A phenylalanine in a loop marks this site on the MmcB-related DNA repair protein from Alphaproteobacteria, the target of a 92-residue minibinder.

Target sequence: MDLSDVASAANPDIDDAQALMRGAARLLWQMGYSAIPEFILPDGRRADLAALGRKGEITIVEVKSGIADFRADNKWENYAGYCERLYFAVSQRFPHELIPDHAGLIIADGFGGAVVRESPVLALAPARRKALTLRFARAAADRLMRVEE

Starting binder: SEPRPRLRAVQLIRRILIEYLSKNTLTLEDYNAIRKTHGNYVKRMDDNLRNGDDGSADLTPEEAARVLKEYKKAKKEVKALLKEGERRLRQQ

Modelled complex:
């Protein structure tokens, strides 16, 4: 994509977030996850991407399009109790030093992503993992079978 | 098509290494993490190339050659950037 096409086409903030979402989702699928967007956690927070691995491991990815977005709502601790791995997905332009050490780092664009720093494994109580897996399964099934007629 | 997501990952690692080096913000922890993740992507790409097409995408011989050429270029560039990063970290 050349710069003339980008400049004429879209609102950069919205497109950047959508592009980051697409790239992060593609990376998660490439890593063997099944992922859904905008997953509602038990505390009511909305995770940008929640992903379930082949062995049931739970990963959350939060997409941040800019510093203001990051500073406005980011305490990694709010998500850490609901996953075994936590990533922030950002563009290459994002100041990476702001991403906390207790989270992994994904660099993404609209075409794909790469894990730059793997998330440490976070503690997740077995009972909570089981409940989250059920919540994930119900959310995915409801979205798949939702018919509004 | 399918090989391009792993090529893209290596290309993105190249870009972030350039960013870190240009801003002089590469830490030892970042270096070790990137070396590990890059090594994993290279291993997976090399294994896929060695094992042949698994039937998930049809590339013409010309497209496959182009992807391989771009992959080898990106891999060589990342290796050079990692060597430069190591050199700078030893100076600290």
């Amino acid at each position: 994509m050349d710069l003339s096409d980008v400049a004429s086409a879209a609102n950069p903030d919205i497109d950047d977030a959508q592009a980051l979402m697409r790239g992060a989702a593609r990376l998660l699928w490439q890593m063997g996850y099944s992922a859904i967007p905008e997953f509602i956690l038990p505390d009511g927070r909305r995770a940008d991407l929640a992903a379930l691995g082949r062995k049931g491991e739970i990963t959350i990815v939060e997409v941040k399009s800019g510093i203001a977005d990051f500073r406005a709502d980011n305490k990694w601790e709010n998500y850490a109790g609901y996953c075994e791995r936590l990533y922030f997905a950002v563009s290459q332009r994002f100041p990476h030093e702001l991403i906390p050490d207790h989270a992994g780092l994904i660099i993404a664009d609209g075409f794909g992503g790469a894990v730059v720093r793997e998330s440490p494994v976070l503690a997740l109580a077995p009972a909570r993992r089981k409940a989250l897996t059920l919540r994930f399964a119900r959310a995915a099934a409801d979205r798949l079978m939702r018919v509004e007629e | 098509s399918e090989p391009r997501p792993r090529l893209r990952a290596v290309q993105l690692i190249r870009r972030i290494l350039i960013e870190y080096l240009s801003k002089n913000t590469l830490t030892l922890e970042d270096y070790n993490a990137i070396r590990k993740t890059h090594g994993n992507y290279v291993k997976r790409m090399d294994d896929n190339l060695r094992n042949g097409d698994d039937g998930s995408a049809d590339l013409t011989p010309e497209e496959a050659a182009r992807v391989l050429k771009e992959y080898k270029k990106a891999k060589k560039e990342v290796k050079a950037l990692l060597k430069e990063g190591e050199r700078r970290l030893r100076q600290q």

Every structure and effect below comes from computational prediction of the interface, not from measurement. Each candidate changes one binder residue in the working design, the best so far.

## Candidate 1

Problem: Would asparagine in place of Ile16 bind the target better or worse?

Solution: Far worse, by prediction. Ile16, in the binder's first helix, rests against target His96 and Ile107. Asparagine leaves no reliable docking, probably because this patch needs a nonpolar partner.

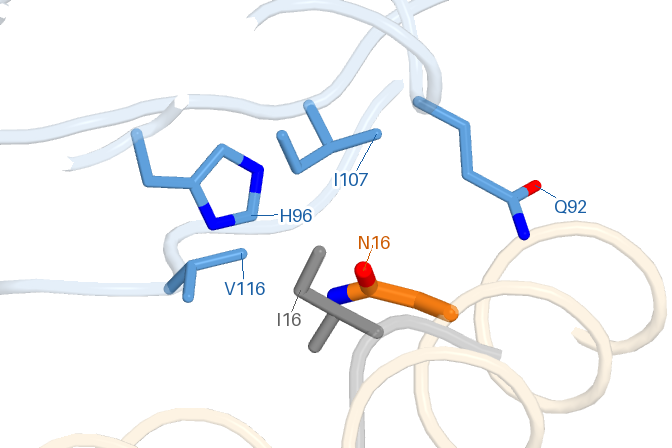
Asparagine (orange) in place of Ile16 (gray), with target Gln92, His96, Ile107 and Val116 (blue). Each close-up shows one of several predicted models, with close polar atoms joined by dashes; the text goes by what most predictions agree on, which may be fewer bonds.

## Candidate 2

Problem: Hypothetically, would threonine in place of Tyr20 weaken or strengthen binding?

Solution: Predicted binding weakens greatly. One turn beyond Ile16, the tyrosine lies against target His96. With the smaller threonine, the binder's placement becomes uncertain.

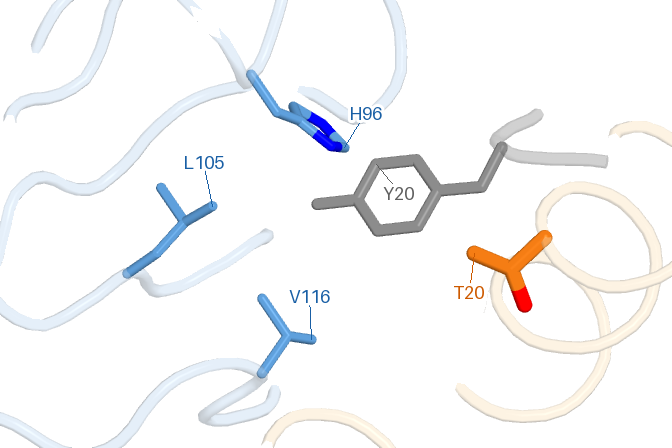
Threonine in place of Tyr20, with target His96, Leu105 and Val116.

## Candidate 3

Problem: Would I regret ordering tryptophan in place of Tyr20?

Solution: Probably; expected binding is far worse. No dependable complex emerges, so an aromatic ring alone apparently cannot replace tyrosine beside target His96.

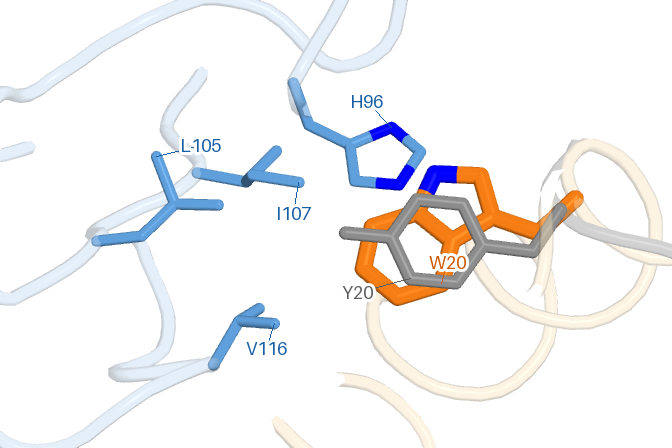
Tryptophan in place of Tyr20, with target His96 and Ile107.

## Candidate 4

Problem: Would isoleucine in place of Asn40 bind better or worse than the working design?

Solution: Far better, as modelled. Asn40, in the second helix, has no stable partner, whereas isoleucine meets target Gln30, plausibly covering its side-chain carbons. Binder Arg44 gains a hydrogen bond to that glutamine's backbone, while Leu12 and Ile16 reach target Ala108 and Val116, respectively. The change carries forward.

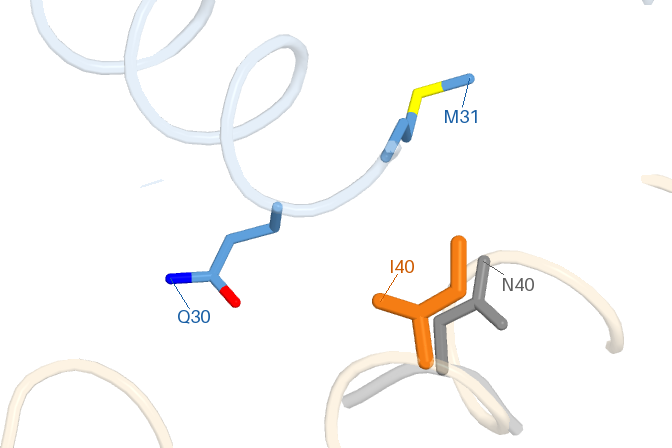
Isoleucine in place of Asn40, with target Gln30 and Met31, the old binder overlaid on the new pose.

## Candidate 5

Problem: Might leucine in place of Arg8 hurt or help?

Solution: It hurts predicted binding. Both side chains touch target Phe111, the loop phenylalanine, from the first helix, but binder Arg44 loses its packing against target Gln30.

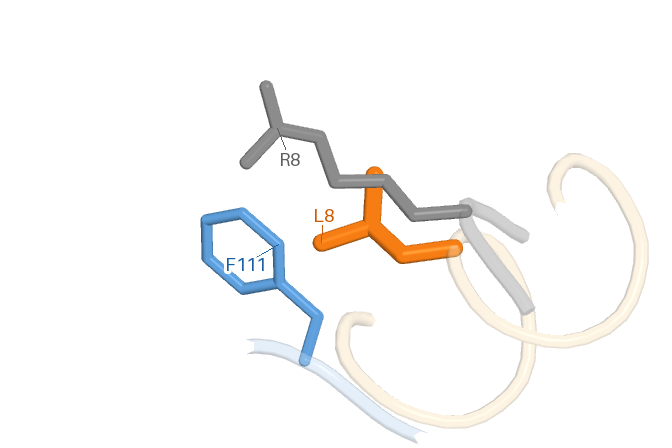
Leucine in place of Arg8, with target Phe111.

## Candidate 6

Problem: Is valine in place of Arg8 an order I'd regret?

Solution: Probably; computed binding worsens. Valine still meets target Phe111, so the contacts leave this unexplained.

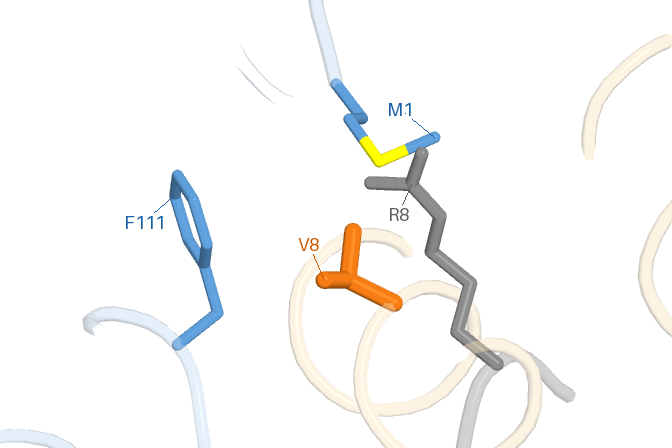
Valine in place of Arg8, with target Met1 and Phe111.

## Candidate 7

Problem: Would histidine in place of Arg8 bind better or worse?

Solution: Worse, by prediction. Histidine keeps target Phe111 and hydrogen-bonds to target Asp109, but binder Leu12 loses target Ala108. All three replacements give up arginine's length and full positive charge, which may suit the nearby aspartate.

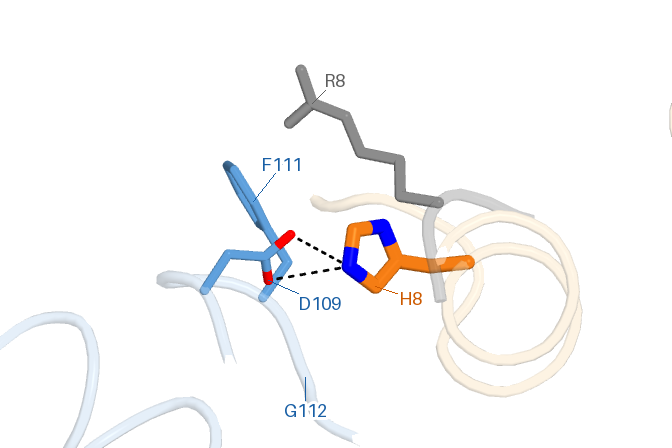
Histidine in place of Arg8, with target Asp109 and Phe111.

## Candidate 8

Problem: Hypothetically, would glycine in place of Tyr41 make a worse or better binder?

Solution: A far worse one, as modelled. This second-helix tyrosine leans on target Gln30 and hydrogen-bonds to the backbone of target Gly113. Glycine only grazes the glutamine and may loosen the helix. New first-helix contacts do not compensate.

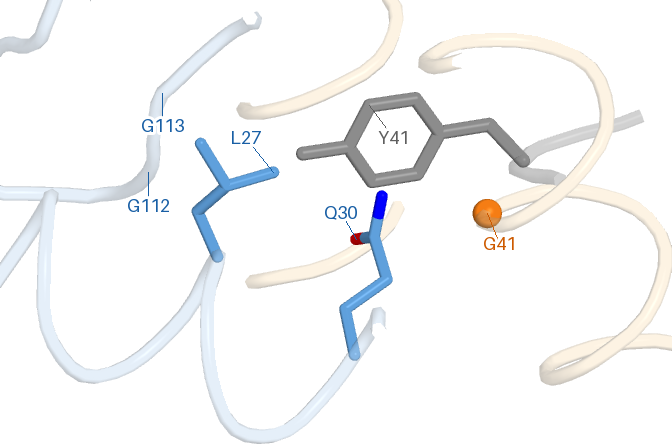
Glycine in place of Tyr41, with target Gln30 and Gly113.

## Candidate 9

Problem: Would I regret choosing threonine in place of Ile16?

Solution: Probably; predicted binding falls sharply. On the target, threonine keeps Val116 and hydrogen-bonds to Gln92 but loses Ile107. Binder Arg15 also loses its salt bridge to target Asp109. The new polar bond seems a poor trade.

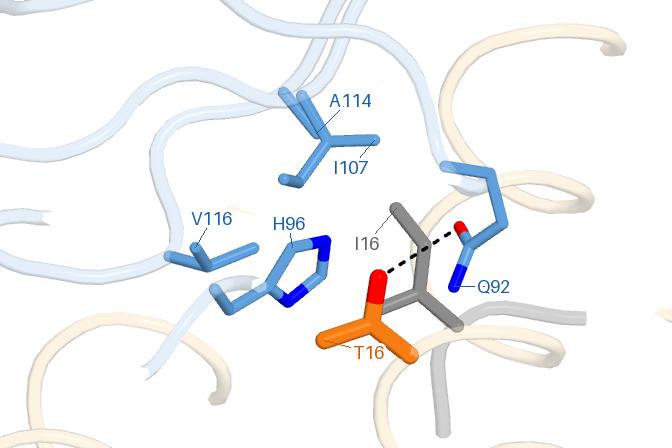
Threonine in place of Ile16, with target Gln92, Ile107 and Val116.

## Candidate 10

Problem: Would isoleucine in place of Leu12 bind better or worse?

Solution: Far worse, the prediction says. This first-helix leucine fits against target Ala108 and Gly113. Isoleucine exchanges Ala108 for target Ile107, and binder Ile40 loses target Gln30 as other contacts shift. Both are equally sized and nonpolar, so branching likely matters.

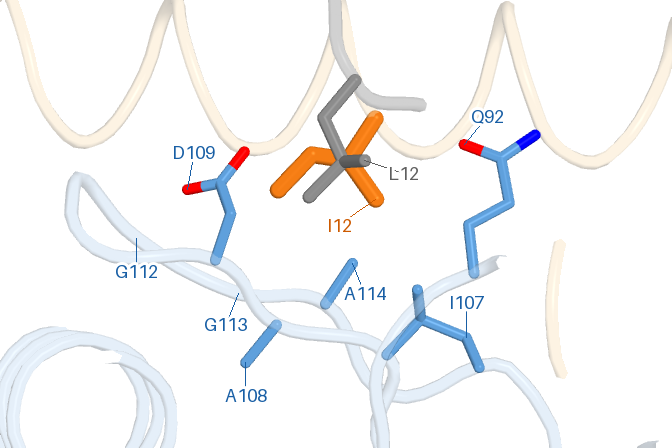
Isoleucine in place of Leu12, with target Ile107, Ala108 and Gly113.

## Candidate 11

Problem: Might asparagine in place of Tyr20 weaken or strengthen binding?

Solution: Neither; predicted binding is about the same, although the contact with target His96 disappears. The earlier replacements here lack Ile40, which perhaps makes the tyrosine less necessary. The working design keeps Tyr20.

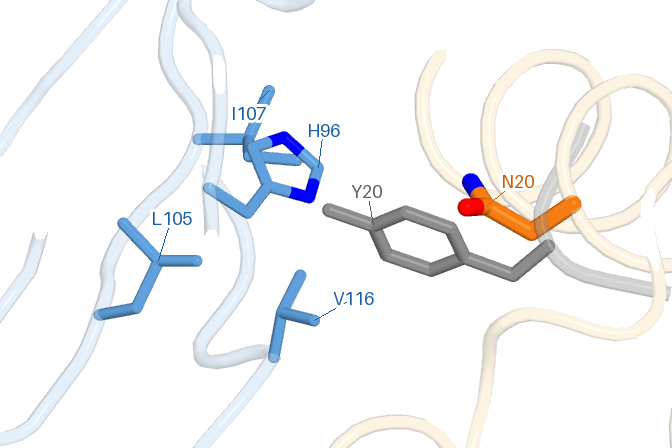
Asparagine in place of Tyr20, with target His96 and Leu105.

## Candidate 12

Problem: Is asparagine in place of Pro5 something I'd regret ordering?

Solution: No, it improves expected binding. Early in the first helix, proline only brushes target Phe111. Asparagine settles against target Arg26, possibly securing this end of the binder. The change is kept.

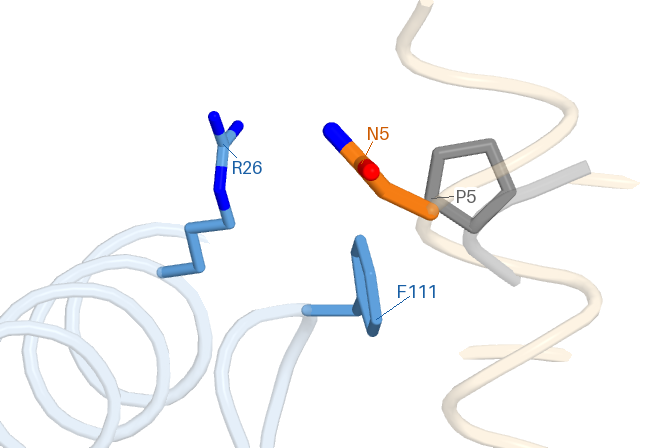
Asparagine in place of Pro5, with target Arg26 and Phe111.

## Candidate 13

Problem: Would histidine in place of Ile16 bind better or worse than the working design?

Solution: Far worse, as computed. The binder docks differently, with histidine leaving target Ile107 and Val116 to hydrogen-bond with target Gln92 and Asp109. Again, polar bonds seem unable to replace hydrophobic packing here.

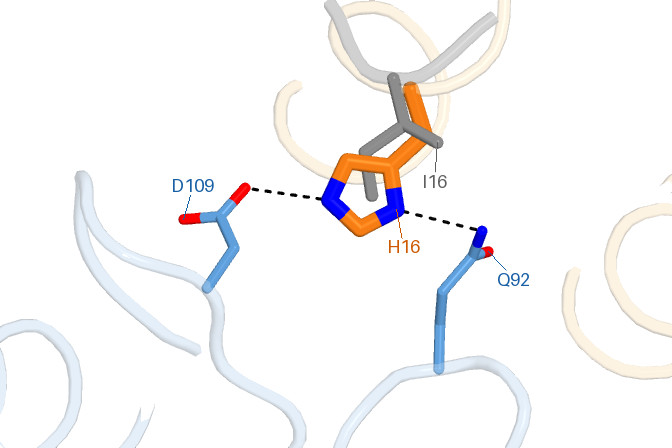
Histidine in place of Ile16, with target Gln92 and Asp109, the old binder overlaid on the new pose.

## Candidate 14

Problem: Hypothetically, would glutamine in place of Leu12 hurt or help?

Solution: It greatly hurts modelled binding. Leucine now touches target Ile107, Ala108 and Gly113, while glutamine retains only Ala108. Taken with the isoleucine result, this suggests that both shape and nonpolar character count.

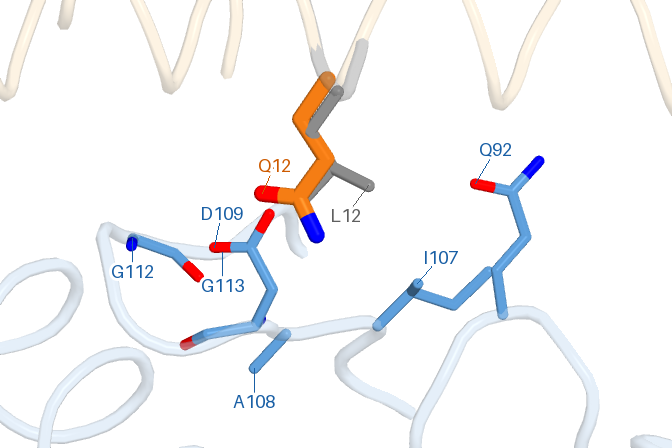
Glutamine in place of Leu12, with target Ile107, Ala108 and Gly113.

## Candidate 15

Problem: Would I regret ordering isoleucine in place of Thr37?

Solution: Probably; predicted binding is far worse. From the second helix, threonine touches target Ala114 and hydrogen-bonds to the backbone of target Val115. Isoleucine yields no trustworthy pose, likely because it adds bulk and lacks the hydroxyl.

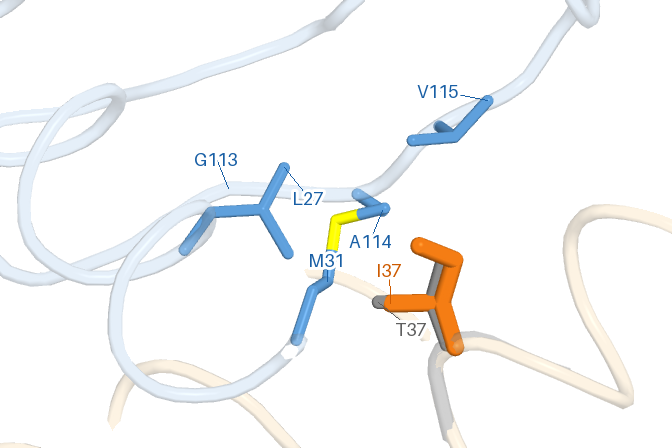
Isoleucine in place of Thr37, overlaid on the earlier pose, with target Ala114 and Val115.

## Candidate 16

Problem: Would glutamine in place of the binder's Asp30 bind better or worse?

Solution: Better, by prediction. Either second-helix residue just skims target Val116, but neighbouring binder Glu29 now reaches target Arg117, so the benefit may be indirect. The change is kept.

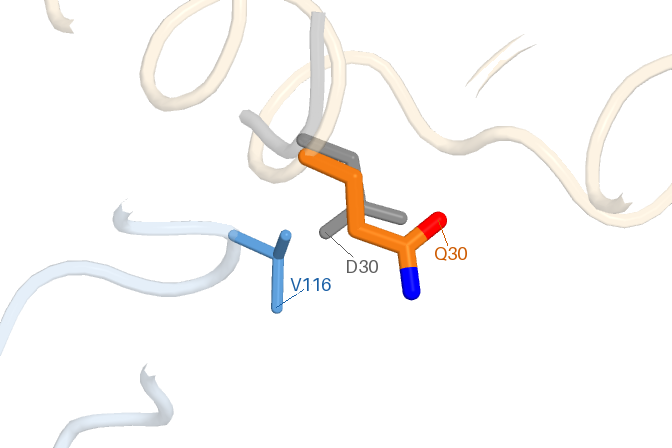
Glutamine in place of Asp30, with target Val116.

## What the target wants

The best design combines Ile40, Asn5 and Gln30, and is predicted to bind far better than the start.

Final binder: SEPRNRLRAVQLIRRILIEYLSKNTLTLEQYNAIRKTHGIYVKRMDDNLRNGDDGSADLTPEEAARVLKEYKKAKKEVKALLKEGERRLRQQ

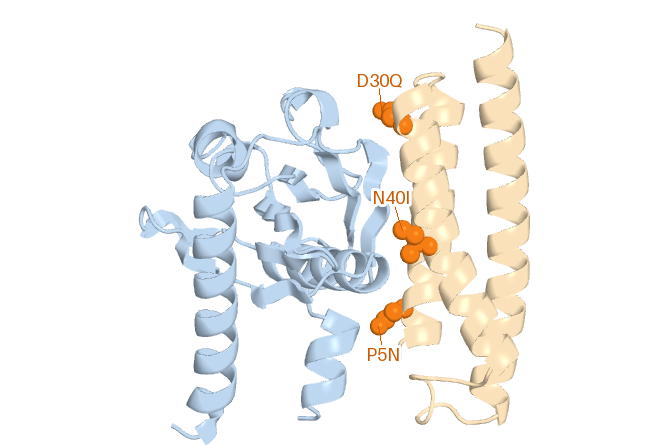
The final complex, target pale blue and binder pale orange, with changed side chains as orange spheres.

The predictions favor a hydrophobic centre, with binder Leu12 and Ile16 covering the target strands at Ile107, Ala108, Gly113 and Val116. Beside it, they favor binder Thr37 and Tyr41 for hydrogen bonds to the target backbone, and Ile40 against target Gln30. At the binder's edges, they prefer arginine at 8 beside target Phe111, asparagine at 5 beside target Arg26, and glutamine at 30.

They argue against polar residues at binder positions 12 and 16, altered branching at 12, shorter and less charged side chains at 8, and losing the hydrogen-bonding side chains at 37 and 41. Position 20 tolerates asparagine with Ile40 present, but threonine and tryptophan fare badly there in the starting binder.